The target is an MltR family transcriptional regulator, possibly a single domain of it.

Target sequence: MLESILAEDTILEKLNQQADIHSLLAEAIKMINHSVNQLIIKVFRKEPHAIKFVIPSLIGKNGPLNDTSVCLKLLYALGIITREEYEDIELLIAILDELDHDDKKYSYLDDEILGPISLLHDMVLPPNWDSHHQKAKESGIVDTLKSSIYQNRYQQMIRSALIIAITDLTVRIINKQNINYFP

Starting nanobody (both chains are numbered sequentially, with no antibody numbering scheme): QVQLVESGGGLVQPGGSLRLSCAASGFTLSSYGMGWFRQDPGKEREFVAALSRNGDRTAYADSVKGRFTISRDNAKNTLYLQMNNPKPEDTAVYYCARVLWLDSSGRIFPLPYWGQGTQVTVSS

Modelled complex:
């Protein structure tokens, strides 16, 4: 659909503008939350009383479905999102929550980031990523210079793979809005 | 700088008890989920026990359930593993780690940073 193609380009553009892992995950979660909120509205009955009086009390500022985690549980329980989609979104949220509680500045090379993101179902790690970690841990003046150039290239590959994985996930959530759930 | 220092290991008789400690520095222990893991030489690390960030949930490997208890003392920034009625198969090097605890699957993932660990040997 033309709408999903335009959304994909917008998602890629917004993620590519982010300078570090923290800002990238924050933007990703923001877009996923929006998509989840739009999707949850689609699963309710379309009867005028429900739309006017009942649904707003659920999804509004103080309603139980204002919490994305609750929305995700409901969407999974209804079979609207897959287990893999639910797990990946929850994993991204958990990583961002850890980053929000920690003042350390993380990079894509930190094990605290690389380990969890490698569990994303659409994540395609660069070839020999484990040997890249071993080489990056070695020390020496000459090794330090080569390690810096090598780390920059590796970091860009990881960042690109993550952006693609997040974009694909977000587009799949957006595309579910095209299904009629409550006849 | 994150540090986790395990201690309290040693030789214990089957049916006895031992308490392991994990002193944390460089972060507030109660801000993270925490867990105990163990490893035999030449084998993969295995999950033993976990405590949620808020302290409201615990999880145990089936092999230790009912015998081991995870707890913490926030004032001392220290995590504990009480090992009651240990068995020879509990012999391993024990490590503590921060964990991610996923609601959807109940899966618990250790975050990378591993100290030296503490050796527990249960005599046969």

All structures and binding outcomes here are computational predictions, and none comes from an experiment.

Here's what S105H + F109K does to this binder: it lowers predicted affinity. Both positions lie in CDR3, where S105 rests against the target's E87 and F109 against the target's L119. The variant cannot be placed on the target with confidence, so its new contacts are unknown. A charged lysine is a poor partner for a leucine, and histidine needs more room than serine, so either mutation could be responsible. The starting design remains the template, the best design so far on which each variant is built.

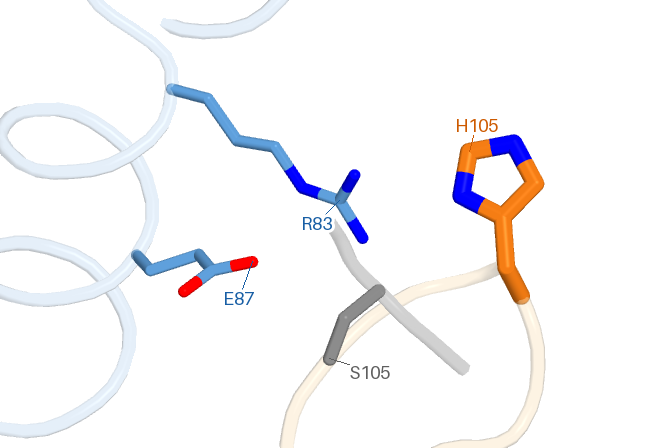
S105H near the target's R83 and E87, with the variant laid onto the earlier pose, the old side chain in gray, the new one in orange and target residues in blue. Only one of the repeated predictions is pictured each time, with dashes for its possible hydrogen bonds; only those that persist from model to model count as bonds in the text.

For the Y32H + S105T variant, the interface is predicted to bind better. In CDR1, Y32 only leans on the target's E98, whereas H32 hydrogen-bonds to that glutamate, packs against the target's H101 and bonds to its backbone. In CDR3, T105 keeps the serine's contact with the target's E87. The histidine's new polar contacts are the likelier explanation, although the two mutations arrive together. Both are carried into the template.

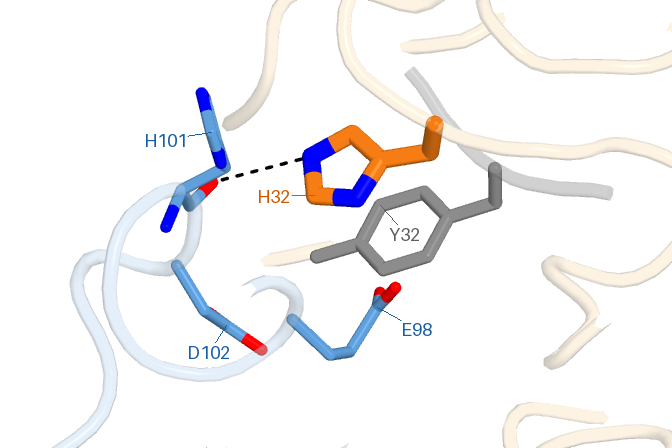
Y32H beside the target's E98, H101 and D102.

Applied to this binder, S31D + R98L is predicted to be highly detrimental. S31 in CDR1 only grazes the target's H101, but R98 in CDR3 forms a salt bridge with the target's D102. No reliable pose emerges for the variant. Leucine cannot pair with a carboxylate, and aspartate brings negative charge toward an already acidic surface, so both mutations plausibly work against the same electrostatic match. Neither is kept.

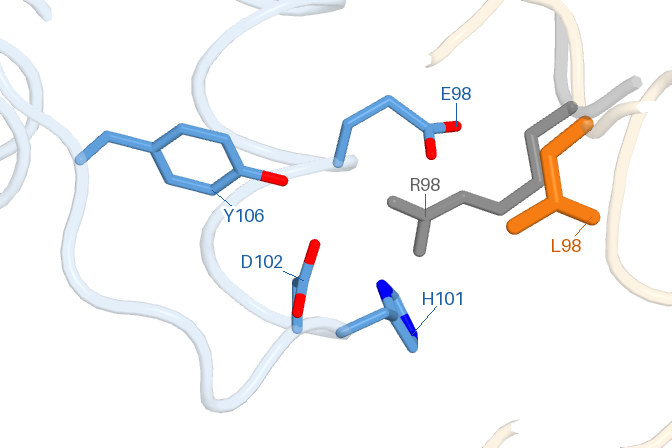
R98L with the target's E98, H101, D102 and Y106.

Under L100V, the modelled interface becomes weaker. The template's L100, in CDR3, reaches the target's A94, E98 and P116, while V100 touches only A94. Valine is also hydrophobic but is one carbon shorter, which suggests that this position needs reach as well as a nonpolar surface. The template keeps its leucine.

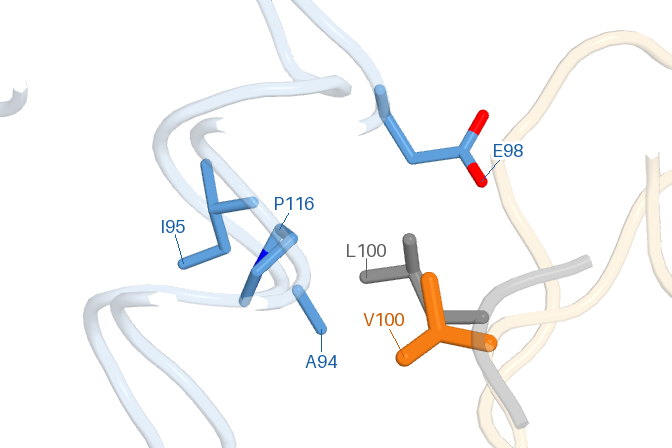
L100V among the target's A94, I95, E98 and P116.

From what the model says, D103L likely diminishes binding a great deal. The binder's D103, in CDR3, packs against the target's K73 and forms a salt bridge with it, while also making a backbone hydrogen bond with the target's E90. With leucine, the binding mode becomes uncertain. Aspartate sits close to the like charge of E90, so removing it might seem helpful, but the pairing with K73 appears to outweigh that repulsion. D103 stays.

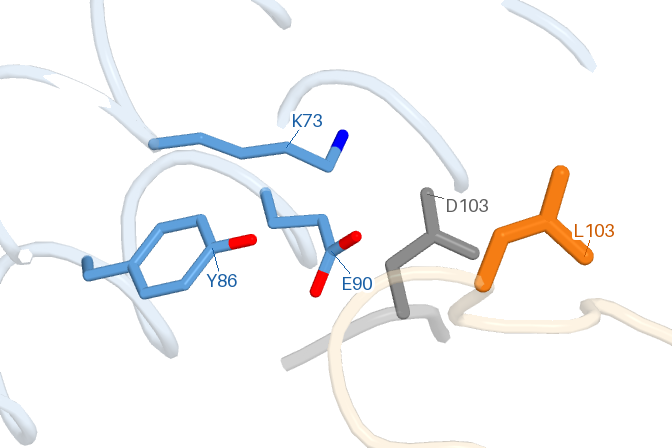
D103L near the target's K73, Y86 and E90, with the variant laid onto the earlier pose.

Predicted affinity following R53K + L102T turns out lower. R53 in CDR2 makes a salt bridge with the target's D97, and L102 in CDR3 lies against the target's E90 and L91. The variant has no dependable pose. Lysine preserves the charge but lacks arginine's broad hydrogen-bonding group, and threonine offers less nonpolar surface than leucine. Either loss could matter, and the template is unchanged.

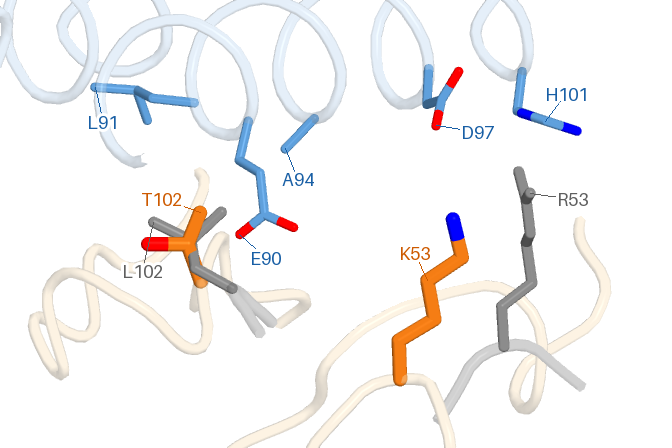
R53K + L102T with the target's E90, L91, A94, D97 and H101.

Here's what H32V does to the binder: it reduces computed affinity. The template's H32 hydrogen-bonds to the target's E98 and to the backbone of its H101, and the valine variant does not settle convincingly on the target. A valine side chain can make neither bond. Because this mutation stands alone, it supports the idea that the histidine itself contributes, and H32 is retained.

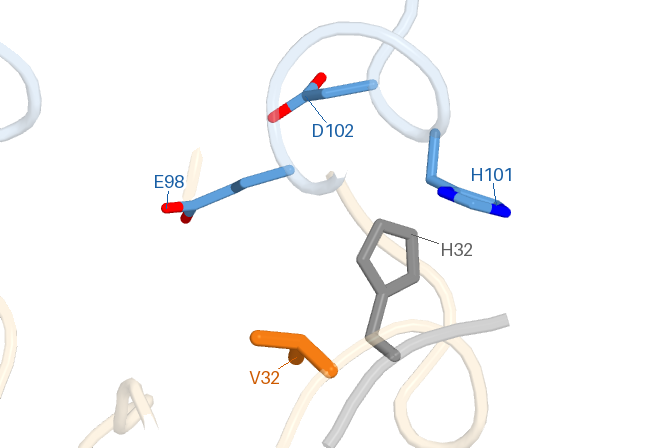
H32V next to the target's E98, H101 and D102.

For the L100I variant, the interface is expected to bind about the same. The binder's I100 keeps the leucine's contacts with the target's E98 and P116 and exchanges A94 for I95. Isoleucine matches leucine in size and, unlike valine, seems able to span this patch. With no clear gain, the template keeps L100.

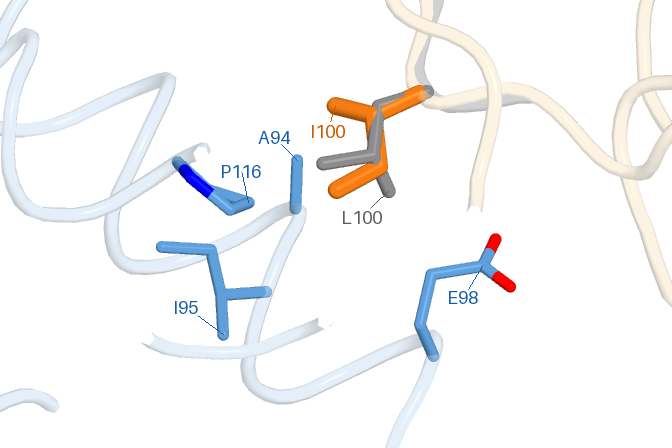
L100I among the target's A94, I95, E98 and P116.

Applied to the template, H32Y + L100V is predicted to be detrimental. The pair removes the histidine that bonds to the target's E98 and H101 and shortens the side chain covering its A94, E98 and P116. The resulting pose is too uncertain to interpret. Since L100V is unfavorable by itself, this variant says little about the tyrosine's share, and both mutations are dropped.

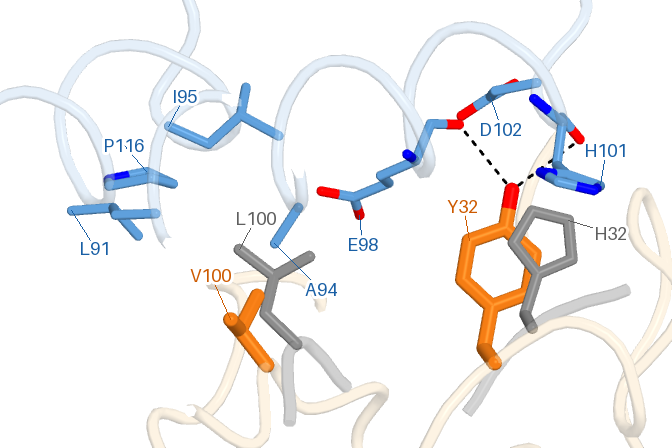
H32Y + L100V with the target's A94, E98, H101 and P116 and their neighbors.

Under P112G, the interface is predicted to become much stronger. The binder's P112, late in CDR3, packs against the target's D111 and E112, whereas G112 only brushes them. The contacts alone do not explain the gain. Proline restricts the backbone and glycine frees it, so the loop may settle more comfortably, or it may benefit from less bulk beside these acidic residues. G112 joins the template.

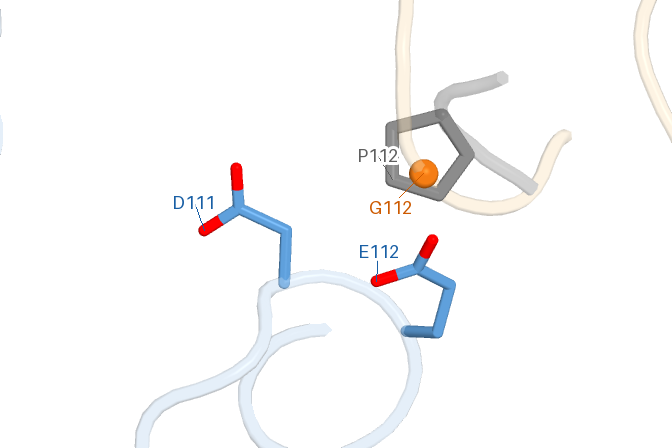
P112G beside the target's D111 and E112.

According to the model, L100I + W101F likely enhances binding. In CDR3, I100 holds on to the target's A94 and E98 but loses P116, and neither tryptophan nor phenylalanine at binder position 101 touches the target consistently. Elsewhere, the binder's R53 gains packing against the target's H101, while its S31 loses packing on H101 and its H32 on E98.

These shifts offer no clear explanation. The earlier neutral result for L100I hints at an indirect effect of W101F on the loop, but it comes from a different template, so the credit stays with the pair. Both mutations are carried forward.

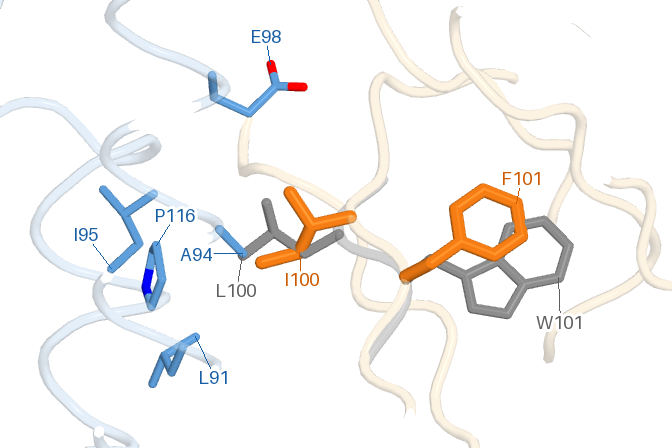
L100I + W101F with the target's L91, A94, I95, E98 and P116.

Computed affinity following G33A + L111F turns out essentially unchanged. In CDR1, A33 loses the glycine's faint contact with the target's E98. In CDR3, L111 lies against the target's E98 and P116, while the larger F111 spreads across E98, L99, Y106, E112 and I113.

The binder also gains hydrogen bonds from R98 to the target's H101 backbone and from Y113 to the target's D102. However, its H32 loses the bond to that same backbone, and its R53 no longer packs on H101. Gains and losses appear to cancel, so a wider footprint need not mean a better design. The template stays as it is.

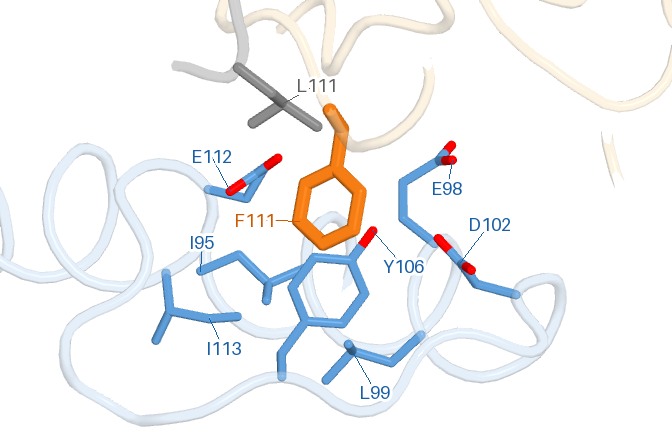
L111F among the target's E98, L99, Y106, E112 and I113.

Here's what L102E + D103Y does to this binder: it sharply lowers predicted affinity. The binder's E102 still touches the target's L91 but loses the leucine's packing on E90. Y103 makes no lasting contact, so the salt bridge to the target's K73 disappears. The whole pose shifts, and the binder's H32, I100 and S104 lose contacts too. Placing an acid near the target's E90 while removing the partner of K73 probably unsettles this stretch of CDR3. Neither mutation is adopted.

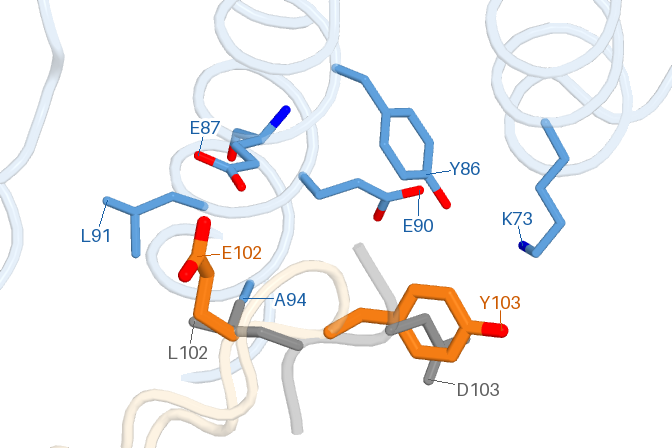
L102E + D103Y with the target's K73, Y86, E87, E90, L91 and A94.

For the S31D + H32Y variant, the interface is modelled as binding far worse. In CDR1, D31 loses the serine's light touch on the target's H101, and Y32 packs on H101 without either of the histidine's hydrogen bonds. Farther away, the binder's R53, R98 and I100 lose contacts with the target's H101, Y106 and E98, respectively. The missing bonds and an added acid near an acidic patch are both plausible causes. The template keeps S31 and H32.

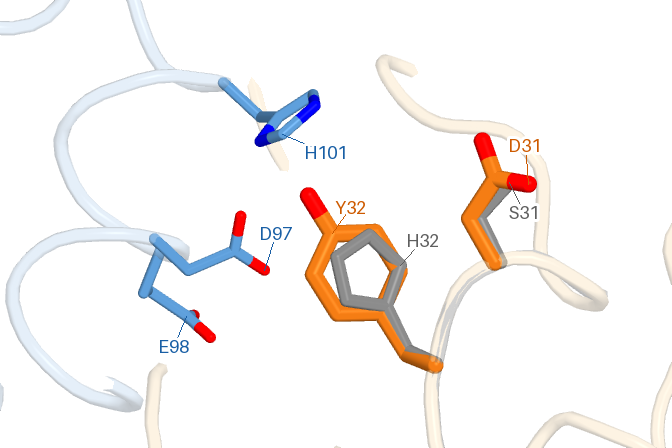
S31D + H32Y near the target's D97, E98 and H101, with the old binder laid onto the new pose.

Applied to this binder, R53H + D103H is predicted to be very harmful to binding. H53 loses the arginine's salt bridge with the target's D97 and its packing on H101. At binder position 103, histidine preserves the backbone hydrogen bond with the target's E90 but no longer pairs with K73. The binder's H32 and R98 also give up hydrogen bonds. A mostly neutral histidine seems unable to stand in for these charged residues, though the two effects cannot be separated. The variant is set aside.

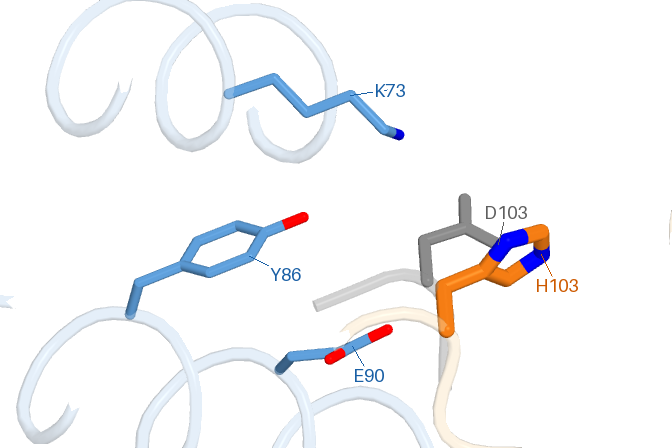
D103H with the target's K73, Y86 and E90.

Under F109M + G112R, the computed interface becomes weaker. The binder's F109 covers the target's G115, P116 and L119, and M109 keeps P116 and L119 while trading G115 for L91. R112 packs on the target's D111 and E112 and forms a salt bridge with E112, yet the variant still falls behind. Giving up the flat aromatic ring, or the glycine's small size and flexibility, may cost more than that bridge returns. F109 and G112 remain.

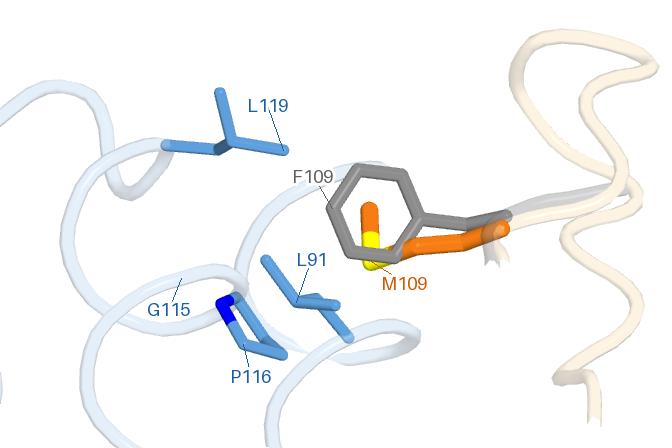
F109M among the target's L91, G115, P116 and L119.

From what the model says, H32Y + D103N likely weakens binding severely. The template's H32 bonds to the target's E98 and H101, and its D103 pairs with the target's K73. With both replaced, no trustworthy pose is found. Asparagine has nearly the shape of aspartate without its charge, so the result fits a need for an acid at 103, although the tyrosine may contribute as well. The template is unchanged.

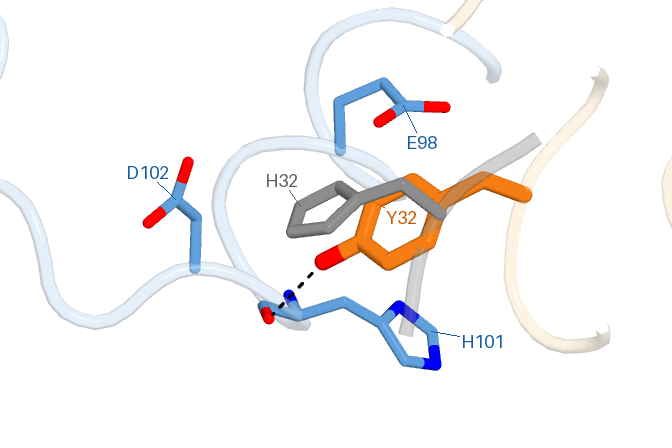
H32Y beside the target's E98, H101 and D102.

Predicted affinity following D103L + L111R turns out much lower. The pair removes the salt bridge to the target's K73 and puts a charged side chain where leucine packs on the target's E98 and P116. The variant's position on the target is unresolved. D103L alone is very damaging on an earlier template and could account for this result, leaving the effect of R111 unknown. Neither mutation is kept.

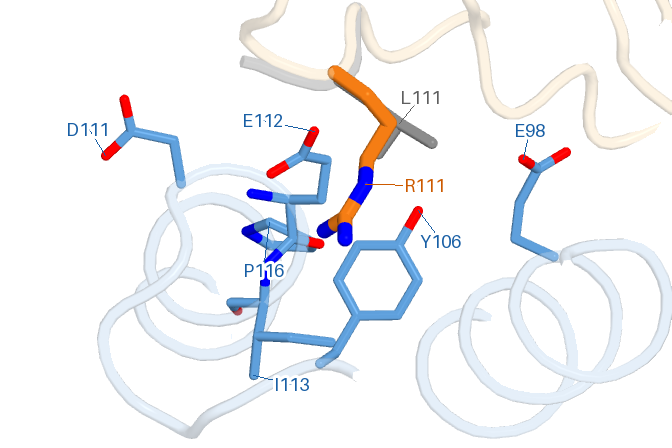
L111R near the target's E98, Y106, D111, E112, I113 and P116, with the variant laid onto the earlier pose.

The best design overall carries Y32H + L100I + W101F + S105T + P112G. It is predicted to bind far better than the starting nanobody, with moderate confidence in the modelled interface.

Final sequence: QVQLVESGGGLVQPGGSLRLSCAASGFTLSSHGMGWFRQDPGKEREFVAALSRNGDRTAYADSVKGRFTISRDNAKNTLYLQMNNPKPEDTAVYYCARVIFLDSTGRIFPLGYWGQGTQVTVSS

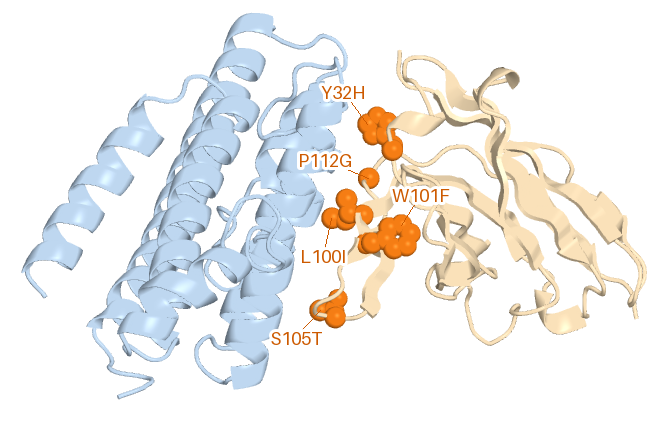
The whole final complex, with the target in pale blue, the binder in pale orange and the side chains that differ from the start as orange spheres.

The predictions favor a binder that meets this largely helical, acidic surface with well-placed charges. Aspartate at binder position 103, facing the target's K73, has the strongest support, since every variant replacing it fares far worse. Arginines at binder positions 53 and 98 pair with the target's D97 and with its E98 and D102, respectively, though their replacements come only in combination with other mutations. Histidine is favored at binder position 32, where it hydrogen-bonds to the target's E98 and H101.

Around these polar contacts, the predictions favor nonpolar side chains of sufficient size. The binder has leucine or isoleucine at 100 over the target's A94 and E98, leucine at 102 against L91, phenylalanine at 109 over G115, P116 and L119, and leucine at 111 against E98 and P116. The binder's small, polar S104 and T105 sit against the target's E87, with S104 also bonding to E90. Glycine at binder position 112 gives the largest predicted gain from a single mutation despite making little contact, and phenylalanine at 101 is favored together with I100.

The clearest things to avoid in the binder are losing the charge at 103, shortening 100 to valine, putting valine at 32 and keeping proline at 112. Acids at binder positions 31 and 102 appear only in paired variants, but all of those are predicted to bind far worse. An extra contact or salt bridge is no assurance of a predicted gain when it comes at the expense of the existing fit.